# Side-chain replacements in a minibinder against SufU

A histidine in the first helix of SufU, a zinc-dependent sulfurtransferase, sits at the centre of the site examined here. The starting design, a 63-residue minibinder, surrounds it with nonpolar side chains. Every structure below is a model, and every effect on binding is computed rather than measured.

Target sequence: MSDLYREHILDHYRNPRNYGTLEPRDRSFEDSNPLCGDRVRIDLRLDNGTITDIAFSGRGCAISQASASILTEMVKGQSLDFVKELTADDLLEELGIPISPARRKCALLSLKVLKAAAYGLNEWPE

Starting design: SYKQYTKAERRAQRRGMLRFLEEVAEELRRAGFSQAEVSRIAFALFKILLGKLRRGEVRFPLQ

Structure prediction before any mutation:
Amino acid sequence: MSDLYREHILDHYRNPRNYGTLEPRDRSFEDSNPLCGDRVRIDLRLDNGTITDIAFSGRGCAISQASASILTEMVKGQSLDFVKELTADDLLEELGIPISPARRKCALLSLKVLKAAAYGLNEWPE
Amino acid sequence: SYKQYTKAERRAQRRGMLRFLEEVAEELRRAGFSQAEVSRIAFALFKILLGKLRRGEVRFPLQ
């Protein structure tokens, strides 16, 4: 049963949720991880500080793409304050597999992009 | 909701979910389902239950 979380990652990689772009969109940001070459873009549609729709696009390793897919499911319908409170540990727990120090930026690029799109944070999430 | 539980509580709940899924898998094997069928059903339930745990809609053990 410990392989269920590995299958979870592969499922989100192969069948990404909320994949694409939004038109119209209220917020958008795109960034990359120079260490692994991953690129992630996130588009947001907002109503009174609530994320009414979200999409991600880009290319990268299974970890970065699955992380983006999972993150969009976590935050769709949530407030920007929810996004502000979301930590690196919260996302890593949702991935449910061990993430090596070398893969940490792969796993967290989506959250970095989301925070930048949502409220302009320009640093790696803690 | 997501913030109302500690990290330790969330980990314990995920372990409880995995134990439940193992019990379901065992019952399916006893009923004569193939290994592939058992794995497919267990993963389908995993996806449903993980989502419900995140939203606070279920706790383990059940009830």

The histidine is target H8. From the binder's second helix, F43, F46 and L50 all lie against it, and the two phenylalanines together also cover target L4, Y5, E7 and D11. The binder's first helix faces an acidic patch, where K7, R10 and R14 form salt bridges with target D89, D90 and E94, respectively. Each mutant is made from, and compared with, the best design so far, called the current lead.

## L18A and E22D

The L18A and E22D mutant is predicted to weaken binding. Both replacements shorten side chains in the binder's first helix. L18 grazes target M1 and L4, whereas alanine only brushes M1, and D22 gives up most of the contact that E22 makes with M1. Thinner coverage of the target's N-terminus may explain the loss, and the starting design stays.

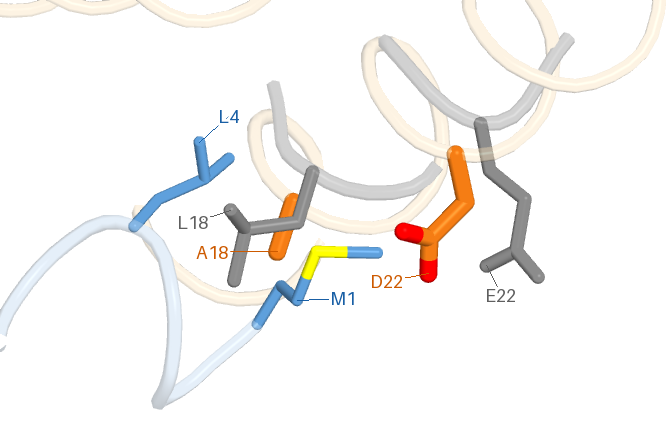
L18A and E22D near target M1 and L4, with old side chains in gray, new ones in orange and target residues in blue. These views use one predicted model apiece and draw its polar contacts as dashes; a bond that most other predictions lack is treated as absent in the text.

## E22K and F46Y

Together, E22K and F46Y are predicted to impair binding severely. The first reverses a charge beside target M1, and the second adds a hydroxyl to a ring resting against target L4, Y5 and H8. The mutant cannot be placed reliably, so neither its contacts nor the responsible replacement can be identified.

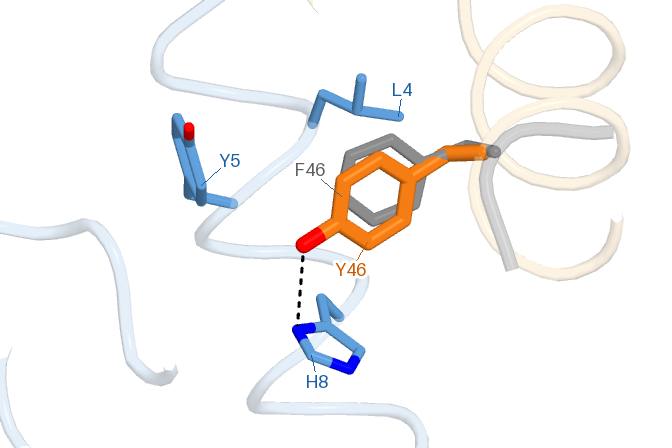
F46Y with target L4, Y5 and H8.

## Q35E and F43Y

The combination of Q35E and F43Y is predicted to improve binding. In the second helix, Y43 keeps the phenylalanine's contacts with target L4, E7, H8 and D11, and its hydroxyl adds a hydrogen bond to D11. Binder K3 also settles against target E85. Position 35 makes no lasting contact as either residue, so the tyrosine is the likelier contributor, although it is not tested alone. This mutant becomes the current lead.

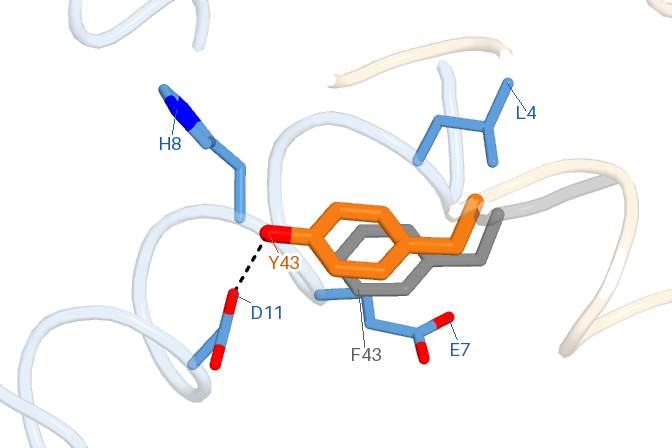
F43Y with target L4, E7, H8 and D11.

## R11T, L18S, F46Y and L50A

With R11T, L18S, F46Y and L50A, the design is far less likely to bind, by the model. In the current lead, binder L18, F46 and L50 all contact target Y5, while R11 only skims target E93. No dependable complex emerges for the mutant. Shrinking both leucines and making the ring more polar plausibly dismantles the nonpolar surface around Y5.

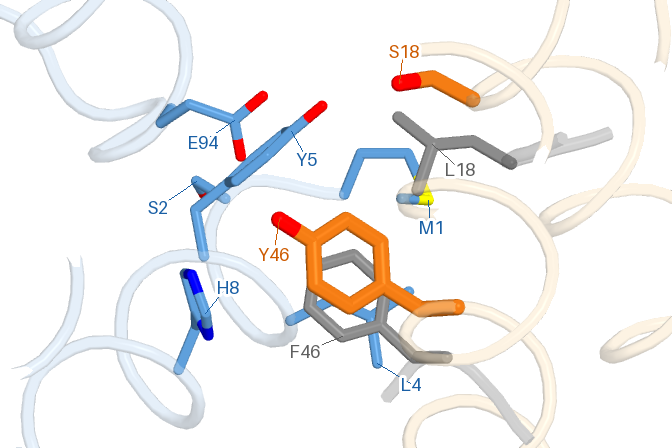
F46Y and L18S with target M1, S2, L4, Y5, H8 and E94.

## K3R, R14Y, F46Y and L50F

The set K3R, R14Y, F46Y and L50F is predicted to be highly damaging. In the current lead, loop residue K3 touches target F82 and E85, and R14 hydrogen-bonds to target Y5 and the backbone of E93. The mutant removes the charge at 14 and enlarges both second-helix residues that meet Y5. Crowding is possible, but its placement is too uncertain to show this.

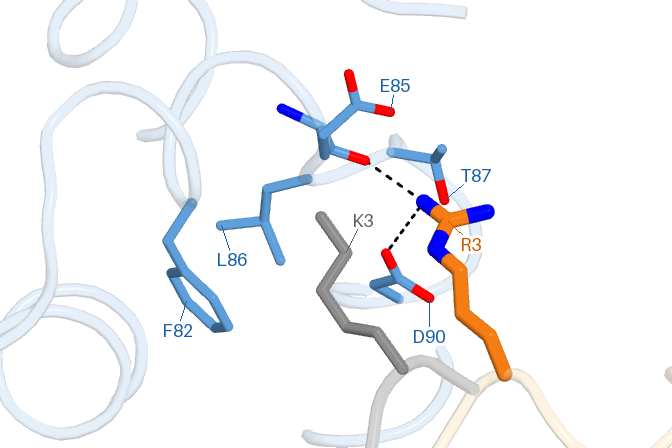
K3R with target F82, E85, L86, T87 and D90.

## Y43H, F46N, K47H and L50E

Introducing Y43H, F46N, K47H and L50E is predicted to weaken binding greatly. Binder Y43, F46 and L50 cover the target's first helix from L4 to D11, and all become smaller or more polar. K47H should ease a clash of positive charges with target R17, but any benefit is probably outweighed by the lost nonpolar surface. The model finds no trustworthy arrangement.

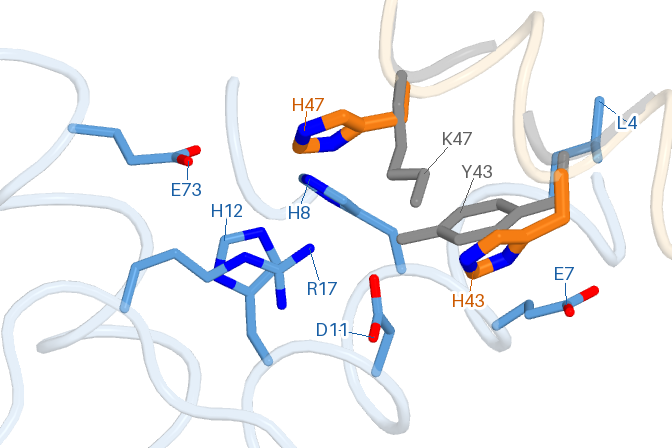
Y43H and K47H, with the mutant laid onto the earlier design's pose, beside target L4, E7, H8, D11, H12, R17 and E73.

## Y2W

Y2W is predicted to be tolerated, leaving binding about the same. In the current lead this loop tyrosine only grazes target E94, and tryptophan finds no stable partner. Binder R14 gains a salt bridge with target E93 without an evident net benefit, and the replacement is not kept.

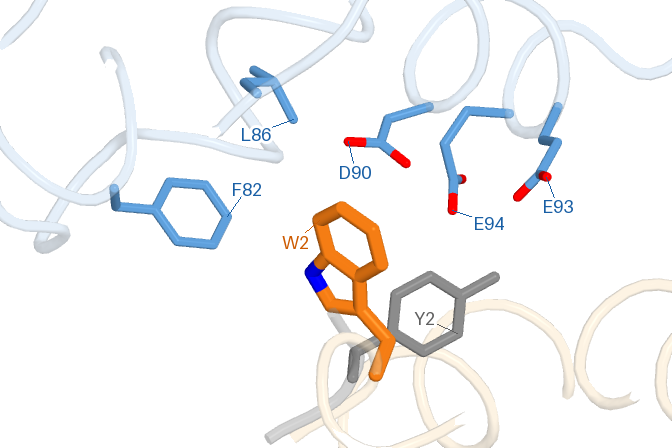
Y2W with target F82, L86, D90, E93 and E94.

## R10E

On its own, R10E is predicted to impair binding sharply. The arginine, in the first helix, forms salt bridges with target D90 and E93, whereas glutamate holds no contact. Binder K7 shifts from target D89 to D90, and R11 moves against E93. These adjustments apparently cannot offset a negative charge facing an acidic patch.

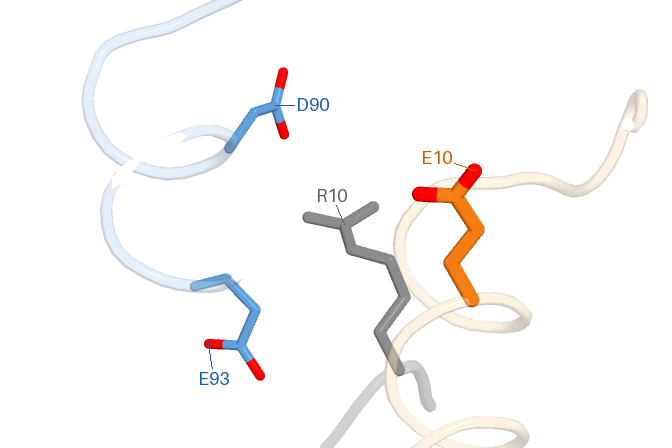
R10E with target D90 and E93.

## Y2A, K3M, R10Q and M17Q

The mutant carrying Y2A, K3M, R10Q and M17Q is less likely to bind, by the model. Binder positions 2, 3 and 10 all disengage, giving up the K3 contacts with target F82 and E85 and the R10 bridges to D90 and E93. Binder Q17 brushes target Y5 as methionine does, and K7 again trades D89 for D90. The loss is milder than with R10E, consistent with neutralizing that charge costing less than reversing it.

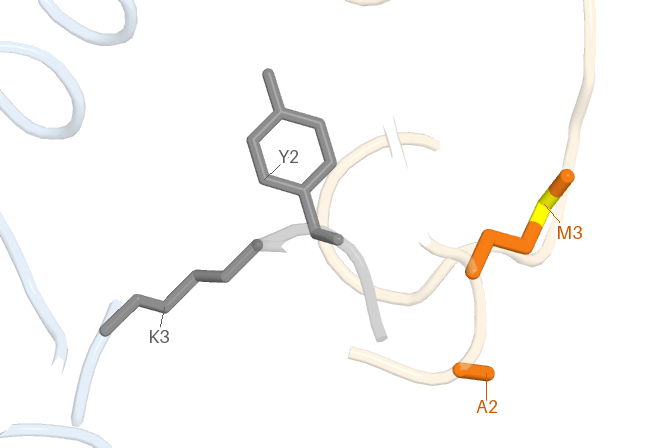
Y2A and K3M, with the old binder laid onto the new pose and no target residue close enough to draw.

## Y2K and Y43F

Pairing Y2K with Y43F is predicted to be very damaging. Y43F removes the hydroxyl that bonds to target D11, while Y2K alters a residue with only a marginal contact to target E94. The mutant has no reliable docked position. Since the starting design docks with F43, these contacts do not explain so large a loss.

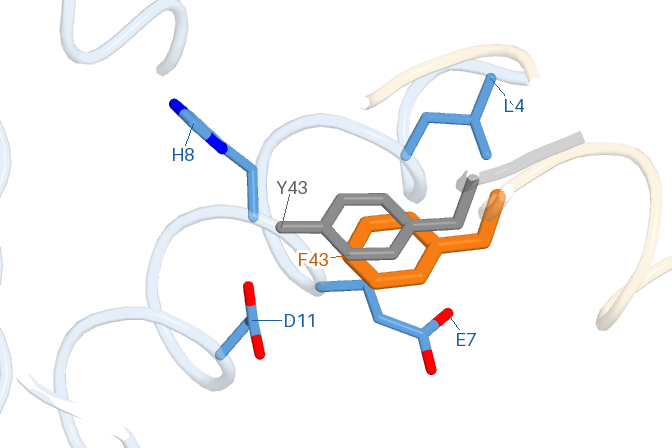
Y43F, from the mutant with Y2K, with target L4, E7, H8 and D11.

## L18I and Y43F

L18I with Y43F is predicted to weaken binding. I18 keeps the contact with target Y5 and adds M1. F43 still covers target L4, E7, H8 and D11 but cannot hydrogen-bond to D11, and binder K3 leaves target E85. This supports a role for the Y43 hydroxyl without isolating it, and the current lead is unchanged.

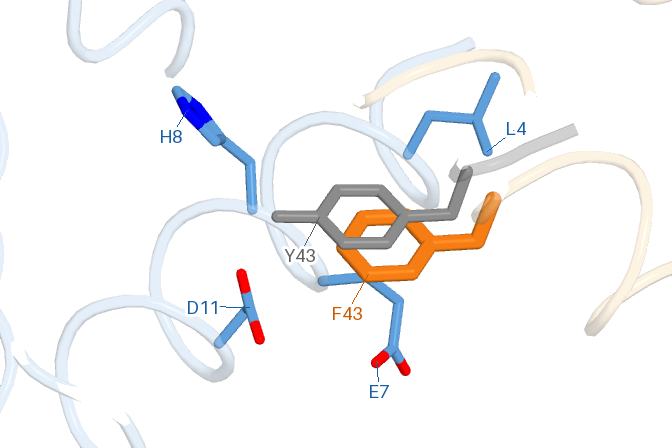
Y43F, from the mutant with L18I, with target L4, E7, H8 and D11.

## K47Y

The single replacement K47Y is predicted to strengthen binding. The lysine, in the second helix, holds its positive charge close to target R17. Tyrosine removes that charge, lays its ring against target H8 and hydrogen-bonds to R17 and E73, while binder K3 gains a salt bridge with target E85. A probable repulsion thus gives way to complementary contacts, and Y47 joins the current lead.

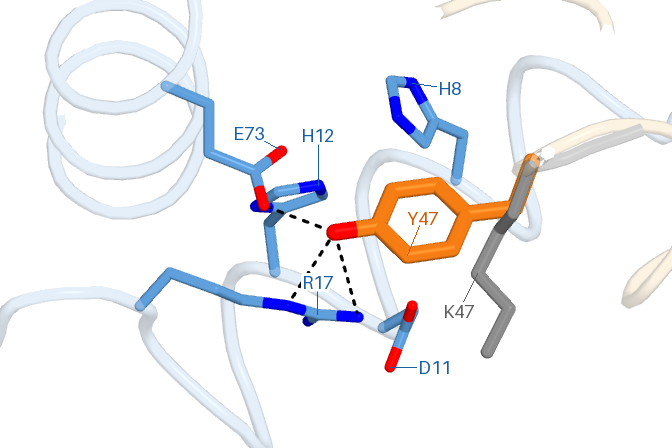
K47Y with target H8, D11, H12, R17 and E73.

## Y2W alongside Y47

In this background, Y2W is predicted to make little difference to binding. Binder Y2 now rests against target M74, F82 and D90, whereas tryptophan merely skims E93. The bridge from K3 to target E85 is lost, and Y47 gains contact with target H12. The loop's exact contacts seem to matter little, and the current lead stands.

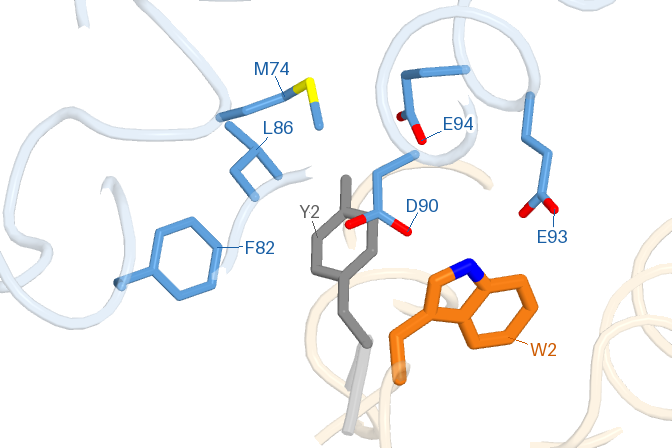
Y2W with target M74, F82, L86, D90, E93 and E94.

## F46Y

By itself, F46Y makes the design much less likely to bind, by the model. The phenylalanine fits against target L4, Y5 and H8, and one added hydroxyl leaves the complex without a credible arrangement. That group may lack room or a hydrogen-bond partner here. F46Y could therefore account for the large losses in the earlier mutants containing it, which say little about their other replacements.

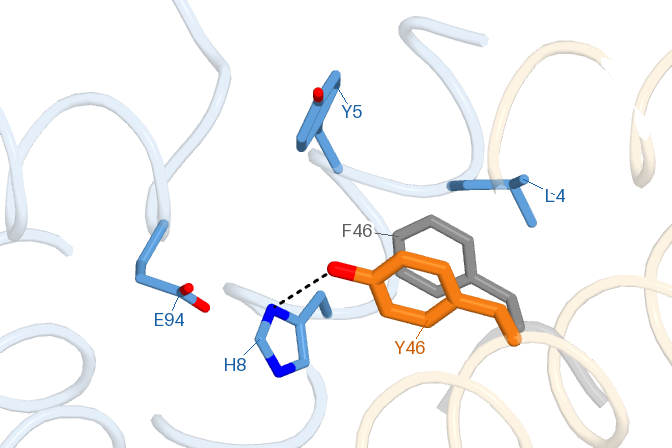
F46Y with target L4, Y5, H8 and E94.

## K7S, R10H, A42S and R54E

Combining K7S, R10H, A42S and R54E is predicted to impair binding heavily. In the current lead, K7 bridges to target D89, R10 to D90 and E93, and R54 to E94, while A42 touches target M1. The mutant's position is unresolved, but removing or reversing these positive charges probably undermines its match to the acidic patch.

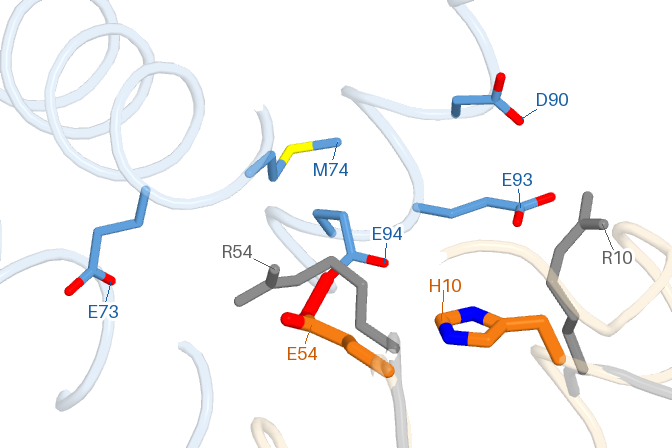
R54E and R10H with target E73, M74, D90, E93 and E94.

## E22Y and R54Y

The E22Y and R54Y pair is predicted to be damaging. Y22 touches target M1 as glutamate does. Y54, in the second helix, stays against target M74 and hydrogen-bonds to its backbone but forfeits the arginine's salt bridge to E94. Binder K3 switches from target E85 to D90. The lost E94 pairing is a plausible cause, and neither replacement is kept.

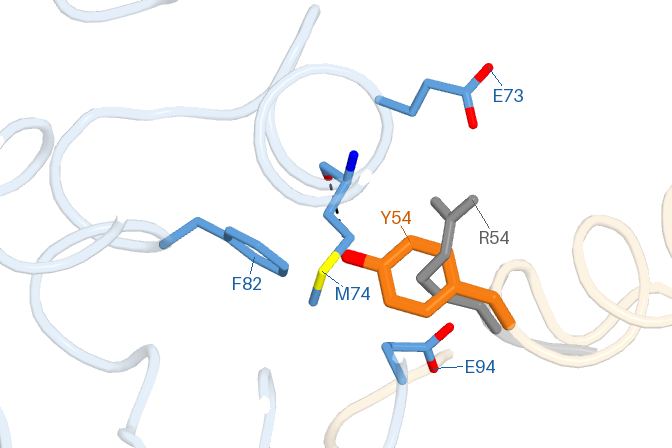
R54Y with target E73, M74, F82 and E94.

## Y2W, R11E, A42E and G51R

As a group, Y2W, R11E, A42E and G51R are predicted to be advantageous. Glycine 51, in the second helix, has no stable contact, whereas arginine reaches out to hydrogen-bond with target H8 and H12 and form a salt bridge with E73. Binder position 42 moves from target M1 to L4, position 11 remains unengaged, and W2 exchanges the tyrosine's contacts for a light touch on target E93.

The other salt bridges rearrange. Binder K3 moves from target E85 to D90 and R14 gains E93, while K7 loses D89 and R10 loses D90. G51R is the most plausible source of the gain, though no mutant isolates it. All four replacements enter the current lead.

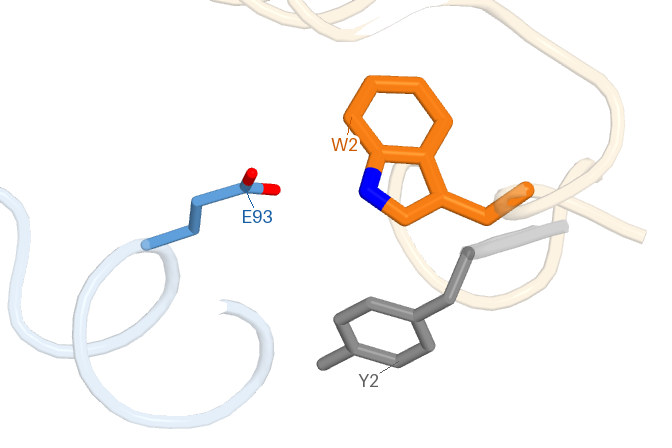
Y2W near target E93, with the old binder laid onto the new pose.

## K3R

K3R is predicted to leave binding essentially unchanged. The loop lysine forms a salt bridge with target D90, while arginine only brushes L86 and D90. That particular bridge appears dispensable when the positive charge is preserved, and the current lead keeps K3.

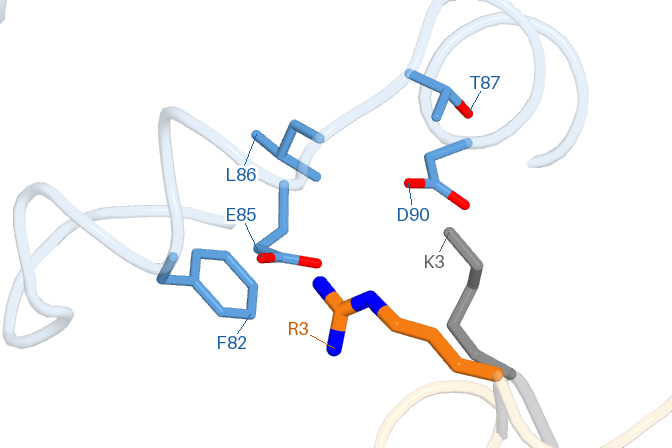
K3R with target F82, E85, L86, T87 and D90.

## L18W, E42V, Y47N and R51K

The replacements L18W, E42V, Y47N and R51K are predicted to weaken binding substantially. W18 adds target L4 to its contact with M1, V42 stays against L4, and binder L50 gains target H8. However, N47 only grazes target H8, D11 and R17, losing the tyrosine's hydrogen bonds to H12, R17 and E73. K51 retains the E73 salt bridge but not the bonds to H8 and H12. Loss of this polar network is the likeliest explanation, and the mutant is set aside.

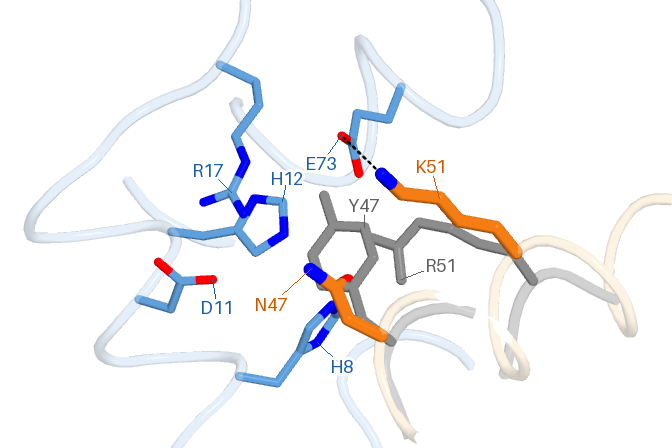
Y47N and R51K with target H8, D11, H12, R17 and E73.

## The final design

The best design carries Y2W, R11E, Q35E, A42E, F43Y, K47Y and G51R. It is predicted to bind far better than the starting design, and its interface is modelled with confidence.

Final sequence: SWKQYTKAEREAQRRGMLRFLEEVAEELRRAGFSEAEVSRIEYALFYILLRKLRRGEVRFPLQ

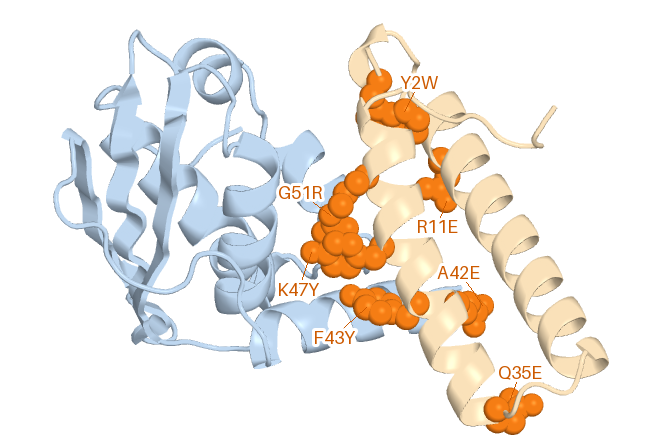
The final complex, with the target in pale blue, the binder in pale orange and side chains that differ from the start as orange spheres.

## What SufU wants from a binder

The predictions favor a second helix with a nonpolar centre and a hydrogen-bonding edge. Binder position 46 calls for phenylalanine against target L4, Y5 and H8, with L50 alongside on Y5. Tyrosine suits position 43, where its hydroxyl meets target D11, and position 47, where it reaches target H12, R17 and E73. Arginine at 51 extends that network to the two histidines and E73, although its support comes only from combined replacements.

Toward the target's acidic patch, the predictions favor positive charge, most clearly at binder R10. In the final model, R10 and R14 pair with target E93, R54 with E94 and K3 with D90. Position 2 accepts tyrosine or tryptophan, and position 3 lysine or arginine.

The clearest choices to avoid are tyrosine at binder position 46, glutamate at 10 and lysine at 47 beside target R17. Combined mutants also argue, less directly, against shortening the side chains at 18, 47 and 50 or removing the positive charge at 54.